Scientist: The target is an ABM domain-containing protein from Pacificibacter, possibly just one domain of it. Its site combines helices, loops and neighbouring strands, and the binder is a 75-residue minibinder.

Target sequence: MKNIQIVETVTFRSFAGGNPQAVAQASNAMTPFLVRQTGFISRRLPVGDDGIWLDHVQWANMDAAQAAAKAISSAPKAETLLALIDIQSATMRHDTLINAQAT

Starting binder: MNDDDDDDSDDEDNLWFLLILADMFIKFINKDVRKFKRAKKEGSSEKTVQYYASRIIFLLKSLKVALKRIEKFFQ

The predicted pose of the binder on its target:
Amino acid sequence: MKNIQIVETVTFRSFAGGNPQAVAQASNAMTPFLVRQTGFISRRLPVGDDGIWLDHVQWANMDAAQAAAKAISSAPKAETLLALIDIQSATMRHDTLINAQAT
Amino acid sequence: MNDDDDDDSDDEDNLWFLLILADMFIKFINKDVRKFKRAKKEGSSEKTVQYYASRIIFLLKSLKVALKRIEKFFQ
């Protein structure tokens, strides 16, 4: 039996003059909320040389991603992280995870 | 408008995302308004009152950006 997992990707820029360490710290503060969400699998937050952050979260299914999104305003540092994001630049997508390997 | 349904998958994600963001901004605005009112009632310093006022203004500006993006889905 196959489980079809979902990858949720949010891309954004921080505001001009944004401190990358502040983005990383505010993102890390979300971890207690995320690990308690049913269906959470993993999260990675790379940043590119062009200054675009990519918040990559694996969920067990789309229902899990949607439930977490409805609860996100209750996360302890959600307001802090949101204040660092240039909302004009922010986009989201969900993709079916076809294959993944980890070491 | 059925002939455009296949193109709407990423648009649906972004509209949903923007609605989540707007809901978060509204909730945080309401929370900071309550903190502003409490600070005034308790006689907190002007610095503390201005801090919450500045946060409310920032959140309102952020909500405006999200609403402008939401409007574009209906034009």

Colleague: All structures and outcomes here are computed, with no experiment behind them. The binder's first helix runs from the target's Arg93 and His94, across Met92 and Leu82, to Glu79, while its second covers target Phe15 and Ile87. This design is our initial reference.

Scientist: What does K31N/R69H do?

Colleague: It is predicted to destabilize the complex greatly. In the reference, binder Lys31 forms a salt bridge with target Glu79, and Arg69 hydrogen-bonds to the target backbone at Ile87 and Ala90. The shorter replacements may lack the charge and reach, but the mutant cannot be placed reliably.

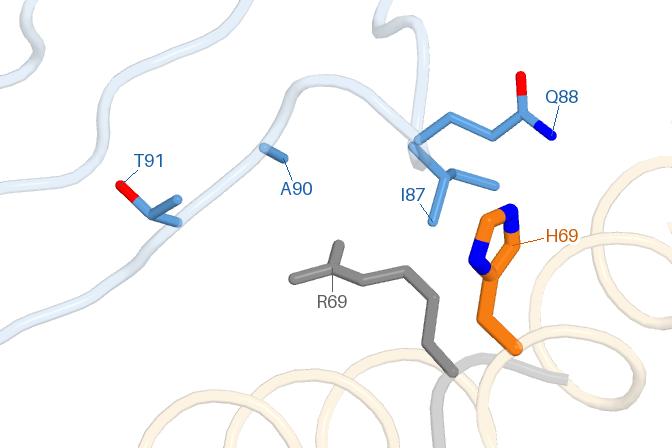
R69H near target Ile87, Gln88 and Ala90, with the old side chain gray, the new one orange and target residues blue. Here and below, any dashes link polar atoms that lie close in one sampled model; some don't hold up in repeat predictions, and the text doesn't count them.

Scientist: And M24F/R69M?

Colleague: Strong destabilization is predicted. Binder Met24 lies against target Ile72, Ser73 and Leu82, whereas the stiffer phenylalanine meets Glu79, Leu82 and Ala83 in a shifted pose. Met69 cannot make arginine's hydrogen bonds, and the salt bridge from binder Asp10 to target Arg93 disappears.

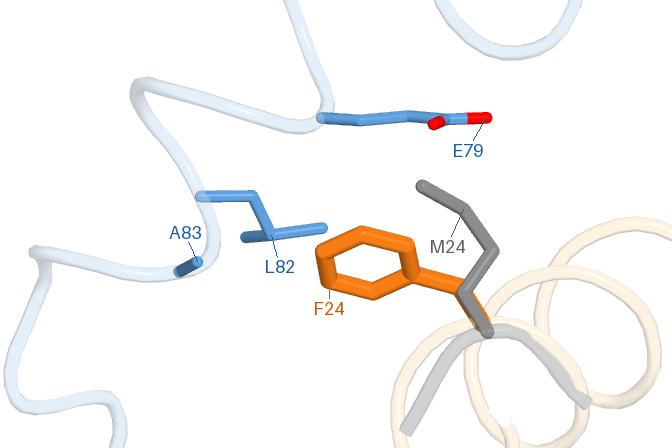
M24F with target Glu79, Leu82 and Ala83, the old binder overlaid on the new pose.

Scientist: What about L21M/F25A?

Colleague: The complex is predicted to be far less stable, with no trustworthy pose. Both original side chains cover target Ile87, and Phe25 also covers Leu82. Alanine probably leaves this hydrophobic patch underfilled, though methionine may contribute.

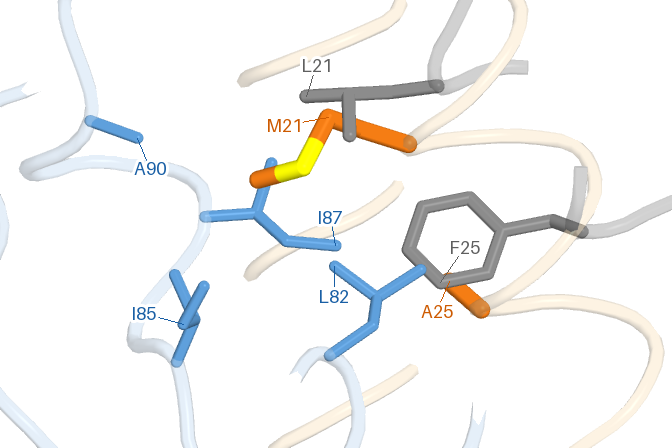
L21M/F25A near target Leu82 and Ile87.

Scientist: How does F17Y/R55E fare?

Colleague: It is predicted to destabilize the complex. Tyrosine keeps the contacts of binder Phe17 with target Val10, Ala90, Thr91 and Met92. The likelier cause is Glu55, which turns a salt bridge with target Glu79 into a meeting of negative charges.

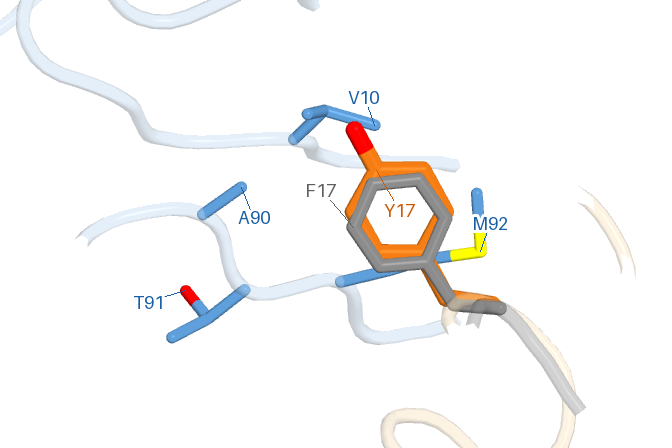
F17Y with target Val10, Ala90, Thr91 and Met92.

Scientist: And F17N/K31R?

Colleague: The prediction is severe destabilization, leaving the pose uncertain. Arginine preserves the charge that faces target Glu79, so I suspect the small, polar asparagine, a poor substitute for a ring against target Val10 and Met92.

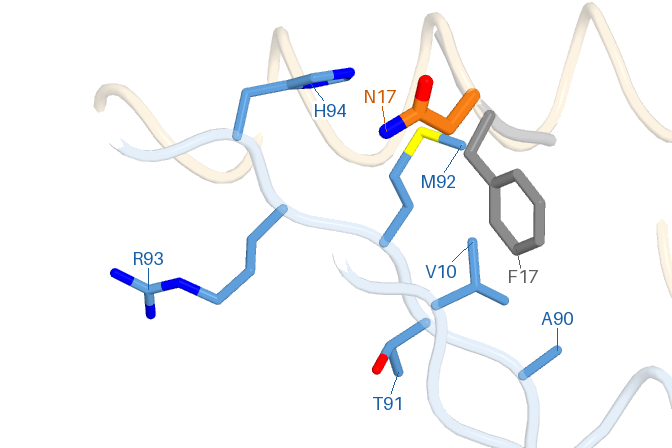
F17N overlaid on the earlier pose, near target Val10, Ala90 and Met92.

Scientist: What happens with I20H/L59N?

Colleague: This mutant is predicted to destabilize the complex sharply. The binder sits differently, and position 20 trades nonpolar contact with target Ala69 for a hydrogen bond to the Ser73 backbone. Position 59 only grazes the target before and after, so asparagine might instead disturb the binder's own packing.

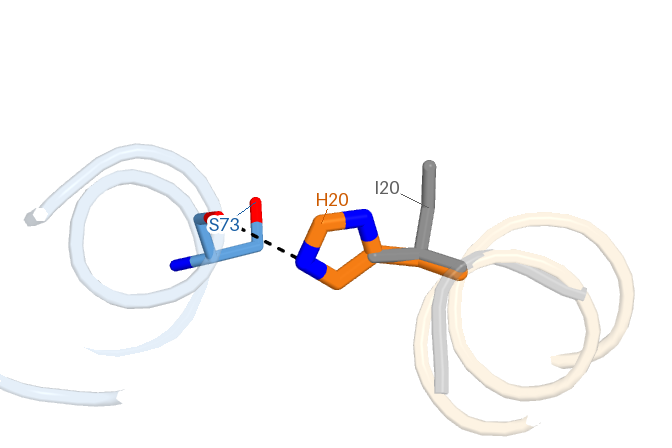
I20H with target Ser73, the old binder overlaid on the new pose.

Scientist: What of F25A/F28K?

Colleague: A large loss of stability is predicted. Binder Phe28 spans target Ser73, Ala78, Glu79 and Leu82. Lysine keeps only Glu79, forming a salt bridge while binder Arg55 loses its own, and Ala25 hardly reaches Leu82. An exchanged ion pair apparently cannot repay the lost hydrophobic cover.

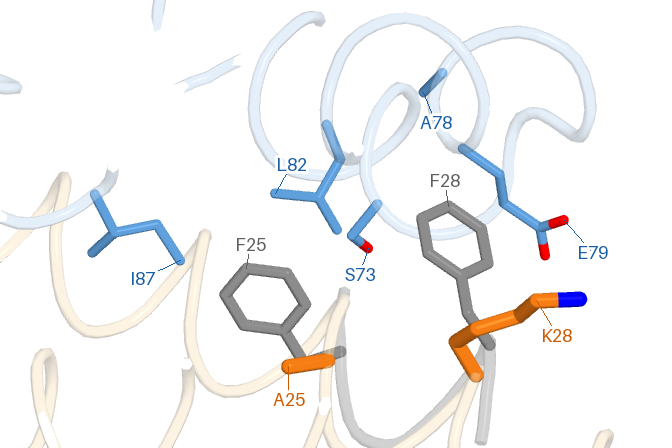
F25A/F28K with target Glu79, Leu82 and Ile87.

Scientist: And I20H/A66G?

Colleague: It is predicted to be strongly destabilizing. His20 stays against target Ala69 and hydrogen-bonds to its backbone, but binder Asp13 loses a hydrogen bond to target His94. Gly66, like the alanine, just brushes target Ile87 and may loosen its own helix.

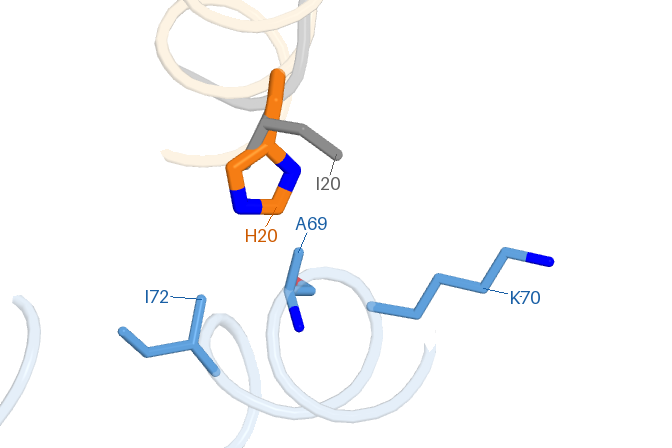
I20H with target Ala69, Lys70 and Ile72.

Scientist: What does D13M/F25L give?

Colleague: A complex predicted to be less stable. Binder Asp13 hydrogen-bonds to both the side chain and backbone of target His94, and methionine keeps neither bond. Leu25 still meets target Leu82 but loses Ile87, so either replacement could matter.

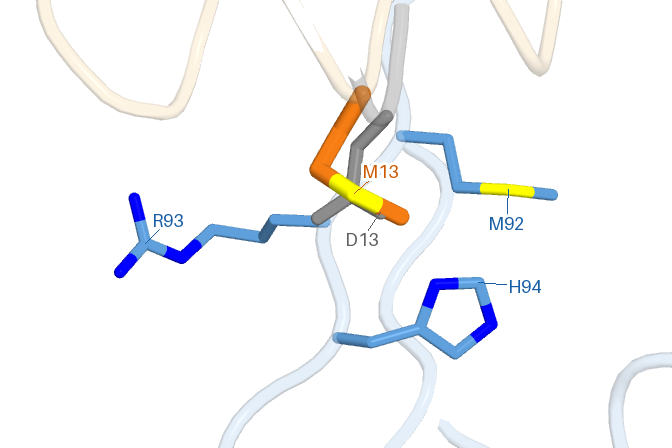
D13M with target Met92, Arg93 and His94.

Scientist: How about F17V/I20F?

Colleague: Destabilization is predicted. Valine, perhaps too short, makes no lasting contact where Phe17 meets the target's strands, and Phe20 moves from target Ala69 to Ser73. The shifted binder gains contact with target Phe15 but loses contacts with Arg93 and His94.

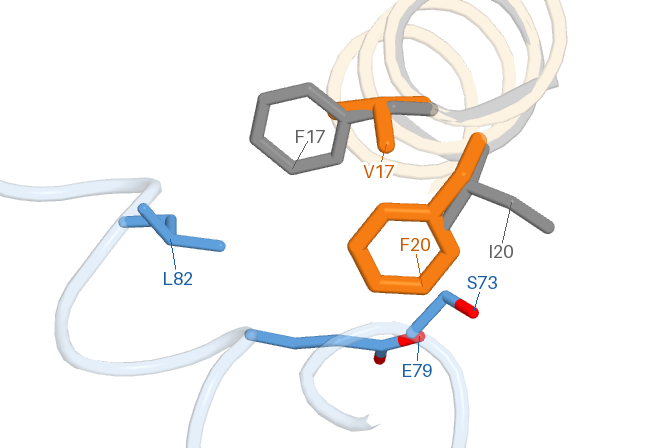
F17V/I20F with target Ser73, Glu79 and Leu82, the old binder overlaid on the new pose.

Scientist: And F17L/K68S?

Colleague: It is predicted to destabilize the complex heavily, and no dependable pose emerges. Leucine may fill the space by target Val10 less well than a ring. Binder Lys68 has no regular target partner, but serine could weaken its helix.

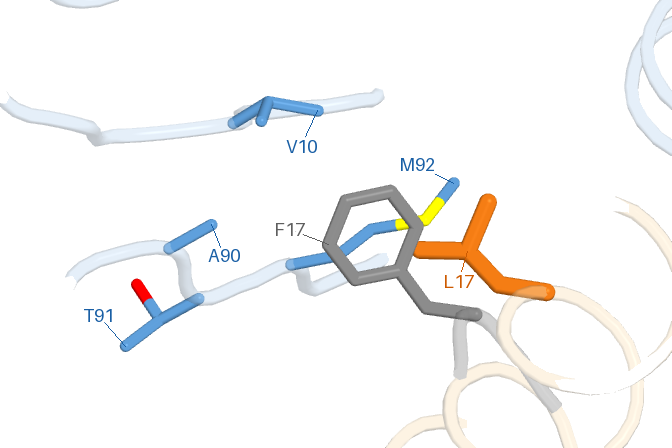
F17L near target Val10, Ala90, Thr91 and Met92.

Scientist: What about D13S/R69Q?

Colleague: The complex is predicted to lose stability. Ser13 gives up the hydrogen bonds to target His94, and Gln69 those to the target's Ile87 and Ala90 backbone. Polarity alone seems insufficient without the right length or charge.

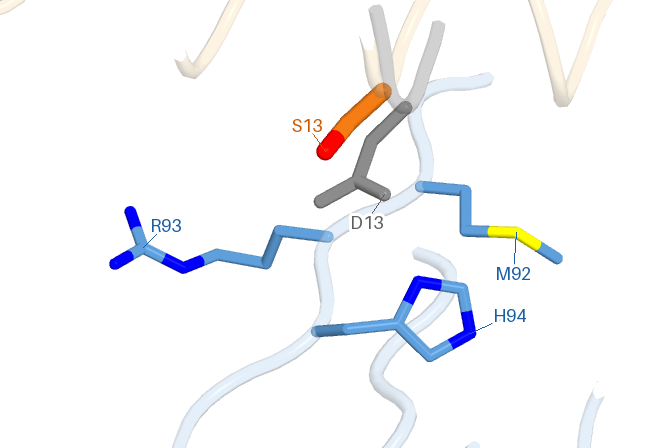
D13S with target Met92, Arg93 and His94.

Scientist: And F28L/R69Y?

Colleague: The predicted destabilization is large. Leu28 meets target Glu79 and Ala83 but leaves Leu82, while Tyr69 finds no stable partner. The pose slides, and binder Asp10 and Asp13 lose their hold on target Arg93.

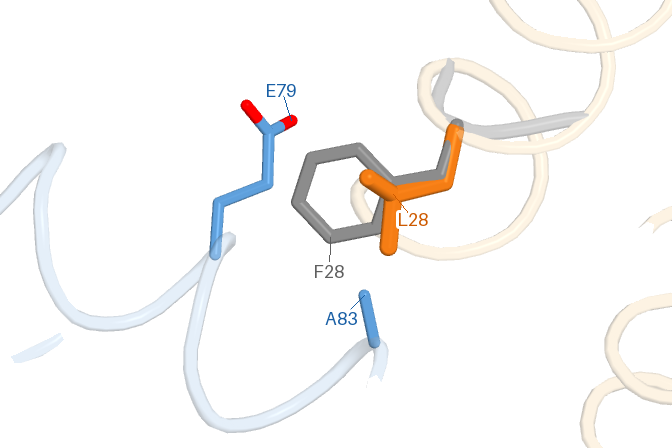
F28L with target Glu79 and Ala83, the old binder overlaid on the new pose.

Scientist: How does L21Y/F28W compare?

Colleague: Predicted stability is essentially unchanged, so the reference stays. Trp28 keeps the phenylalanine's partners and adds hydrogen bonds to target Glu79 and the Ser73 backbone. In a shifted pose, position 21 leaves target Ile87 for Ala69, Ile72 and Met92. These gains may offset contacts lost at target Arg93 and His94.

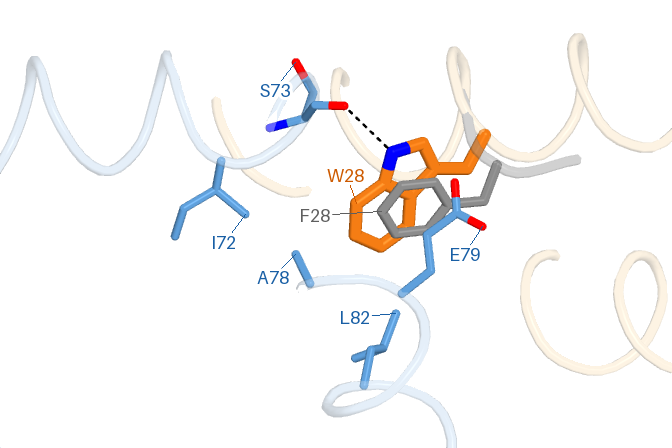
F28W with target Ser73, Ala78, Glu79 and Leu82.

Scientist: And F58L/L59P?

Colleague: It is predicted to leave stability about level, and is not kept. Leu58 retains target Ala83 but loses Phe15, and position 59 loses its faint touch on target Glu79. Proline usually strains a helix, and the contacts do not explain this tolerance.

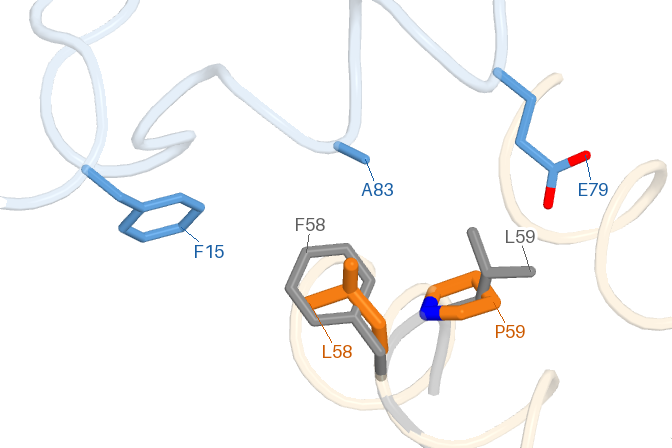
F58L/L59P with target Phe15, Glu79 and Ala83.

Scientist: What does F28H/D32H do?

Colleague: No appreciable change is predicted, and the reference stands. His28 keeps only target Glu79, but His32 removes a negative charge beside that glutamate, and binder Asp23 gains a hydrogen bond to target Ser73. The effects may cancel.

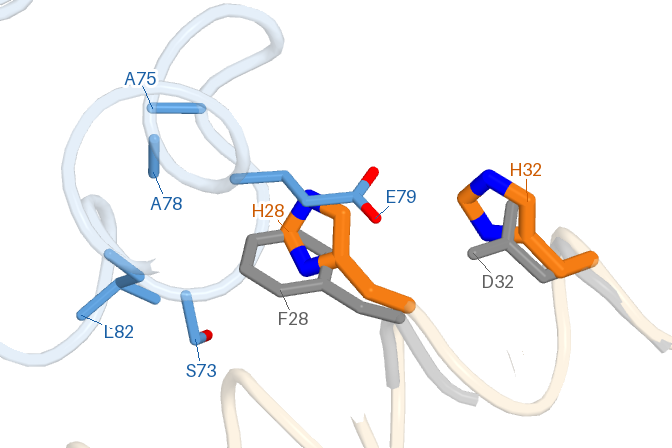
F28H/D32H with target Ser73, Glu79 and Leu82.

Scientist: And D10R/L59F?

Colleague: It is predicted to stabilize the complex and becomes the reference. Phe59 rests against target Glu79 and Ala83, where leucine hardly reached. Arg10 lies along target Arg93, exchanging a salt bridge for like charges. The added ring seems the likelier benefit, although neither replacement appears alone.

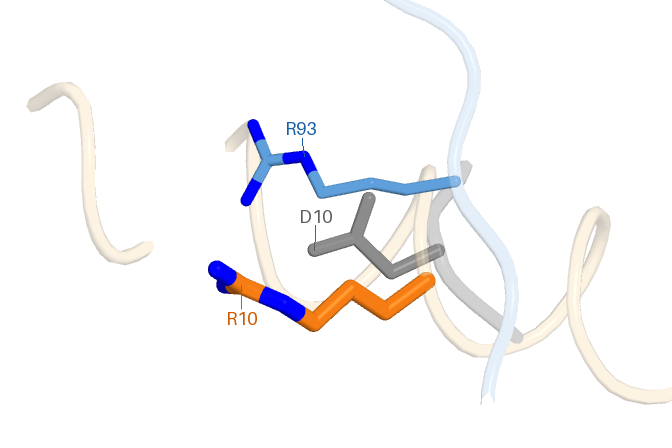
D10R with target Arg93.

Scientist: What does K35R/S62K do to that reference?

Colleague: Further stabilization is predicted, so both replacements are carried forward. Binder Ser62 only skims target Ile87. Lysine stretches across target Phe15, Ala83 and Ile87 and hydrogen-bonds to the Ala83 and Ile85 backbone, which suits its nonpolar stem and charged tip. Position 35 stays off the interface, pointing to Lys62 as the probable cause.

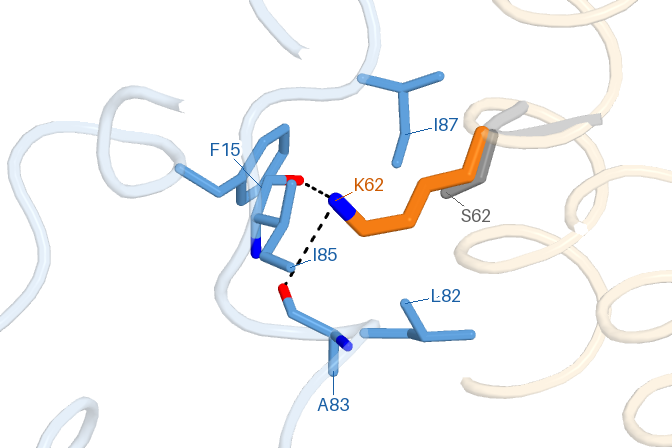
S62K with target Phe15, Ala83, Ile85 and Ile87.

Scientist: And F17L/K27F?

Colleague: Against the updated reference, it is predicted to destabilize the complex. Leu17 keeps the ring's target partners, while Phe27 touches target Ser73 and Ser74 but forfeits lysine's hydrogen bond to Ser73. Binder Phe58 also loses target Phe15, and Phe59 loses Ala83. The cost cannot be assigned to one replacement.

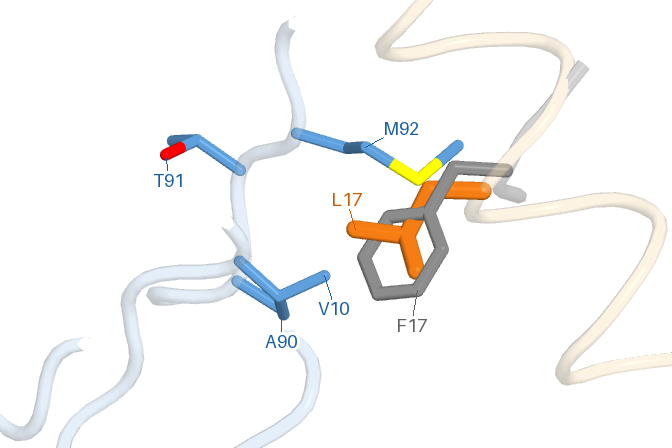
F17L with target Val10, Ala90, Thr91 and Met92.

Scientist: Which design comes out best overall?

Colleague: The one carrying D10R/K35R/L59F/S62K, predicted to form a more stable complex than the start, with a confidently modelled interface.

Final binder: MNDDDDDDSRDEDNLWFLLILADMFIKFINKDVRRFKRAKKEGSSEKTVQYYASRIIFFLKKLKVALKRIEKFFQ

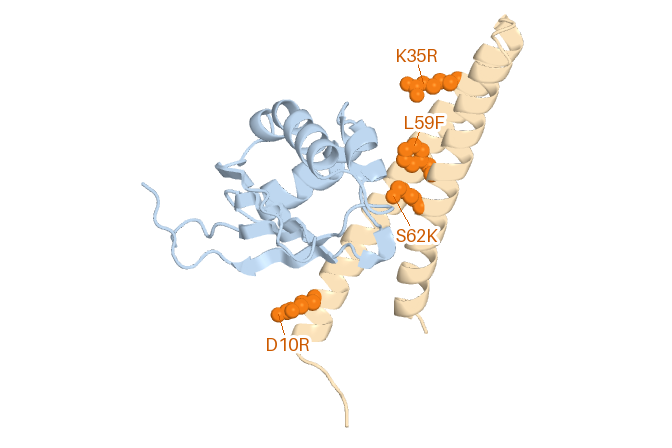
The whole final complex, target pale blue and binder pale orange, with side chains that differ from the start as orange spheres.

Scientist: So what does this target want from a binder?

Colleague: The predictions favor a hydrophobic middle: binder Trp16 and Phe17 against target Met92, and Leu21, Met24, Phe25 and Phe28 around target Leu82, with Phe59 extending the cover to Ala83. Position 28 can accept tryptophan or histidine alongside certain other replacements.

Around that core, they favor hydrogen bonds: binder Asp13 to target His94, and the long, positive Lys62 and Arg69 to the target backbone between Ala83 and Ala90. Binder Arg55 complements target Glu79, whereas the salt bridge to target Arg93 appears dispensable.

They argue against shrinking binder Phe17 or Phe25, replacing Asp13 or Arg69, and placing histidine at 20 or an acid at 55. Since the replacements all come in pairs, these single-position preferences remain inferences.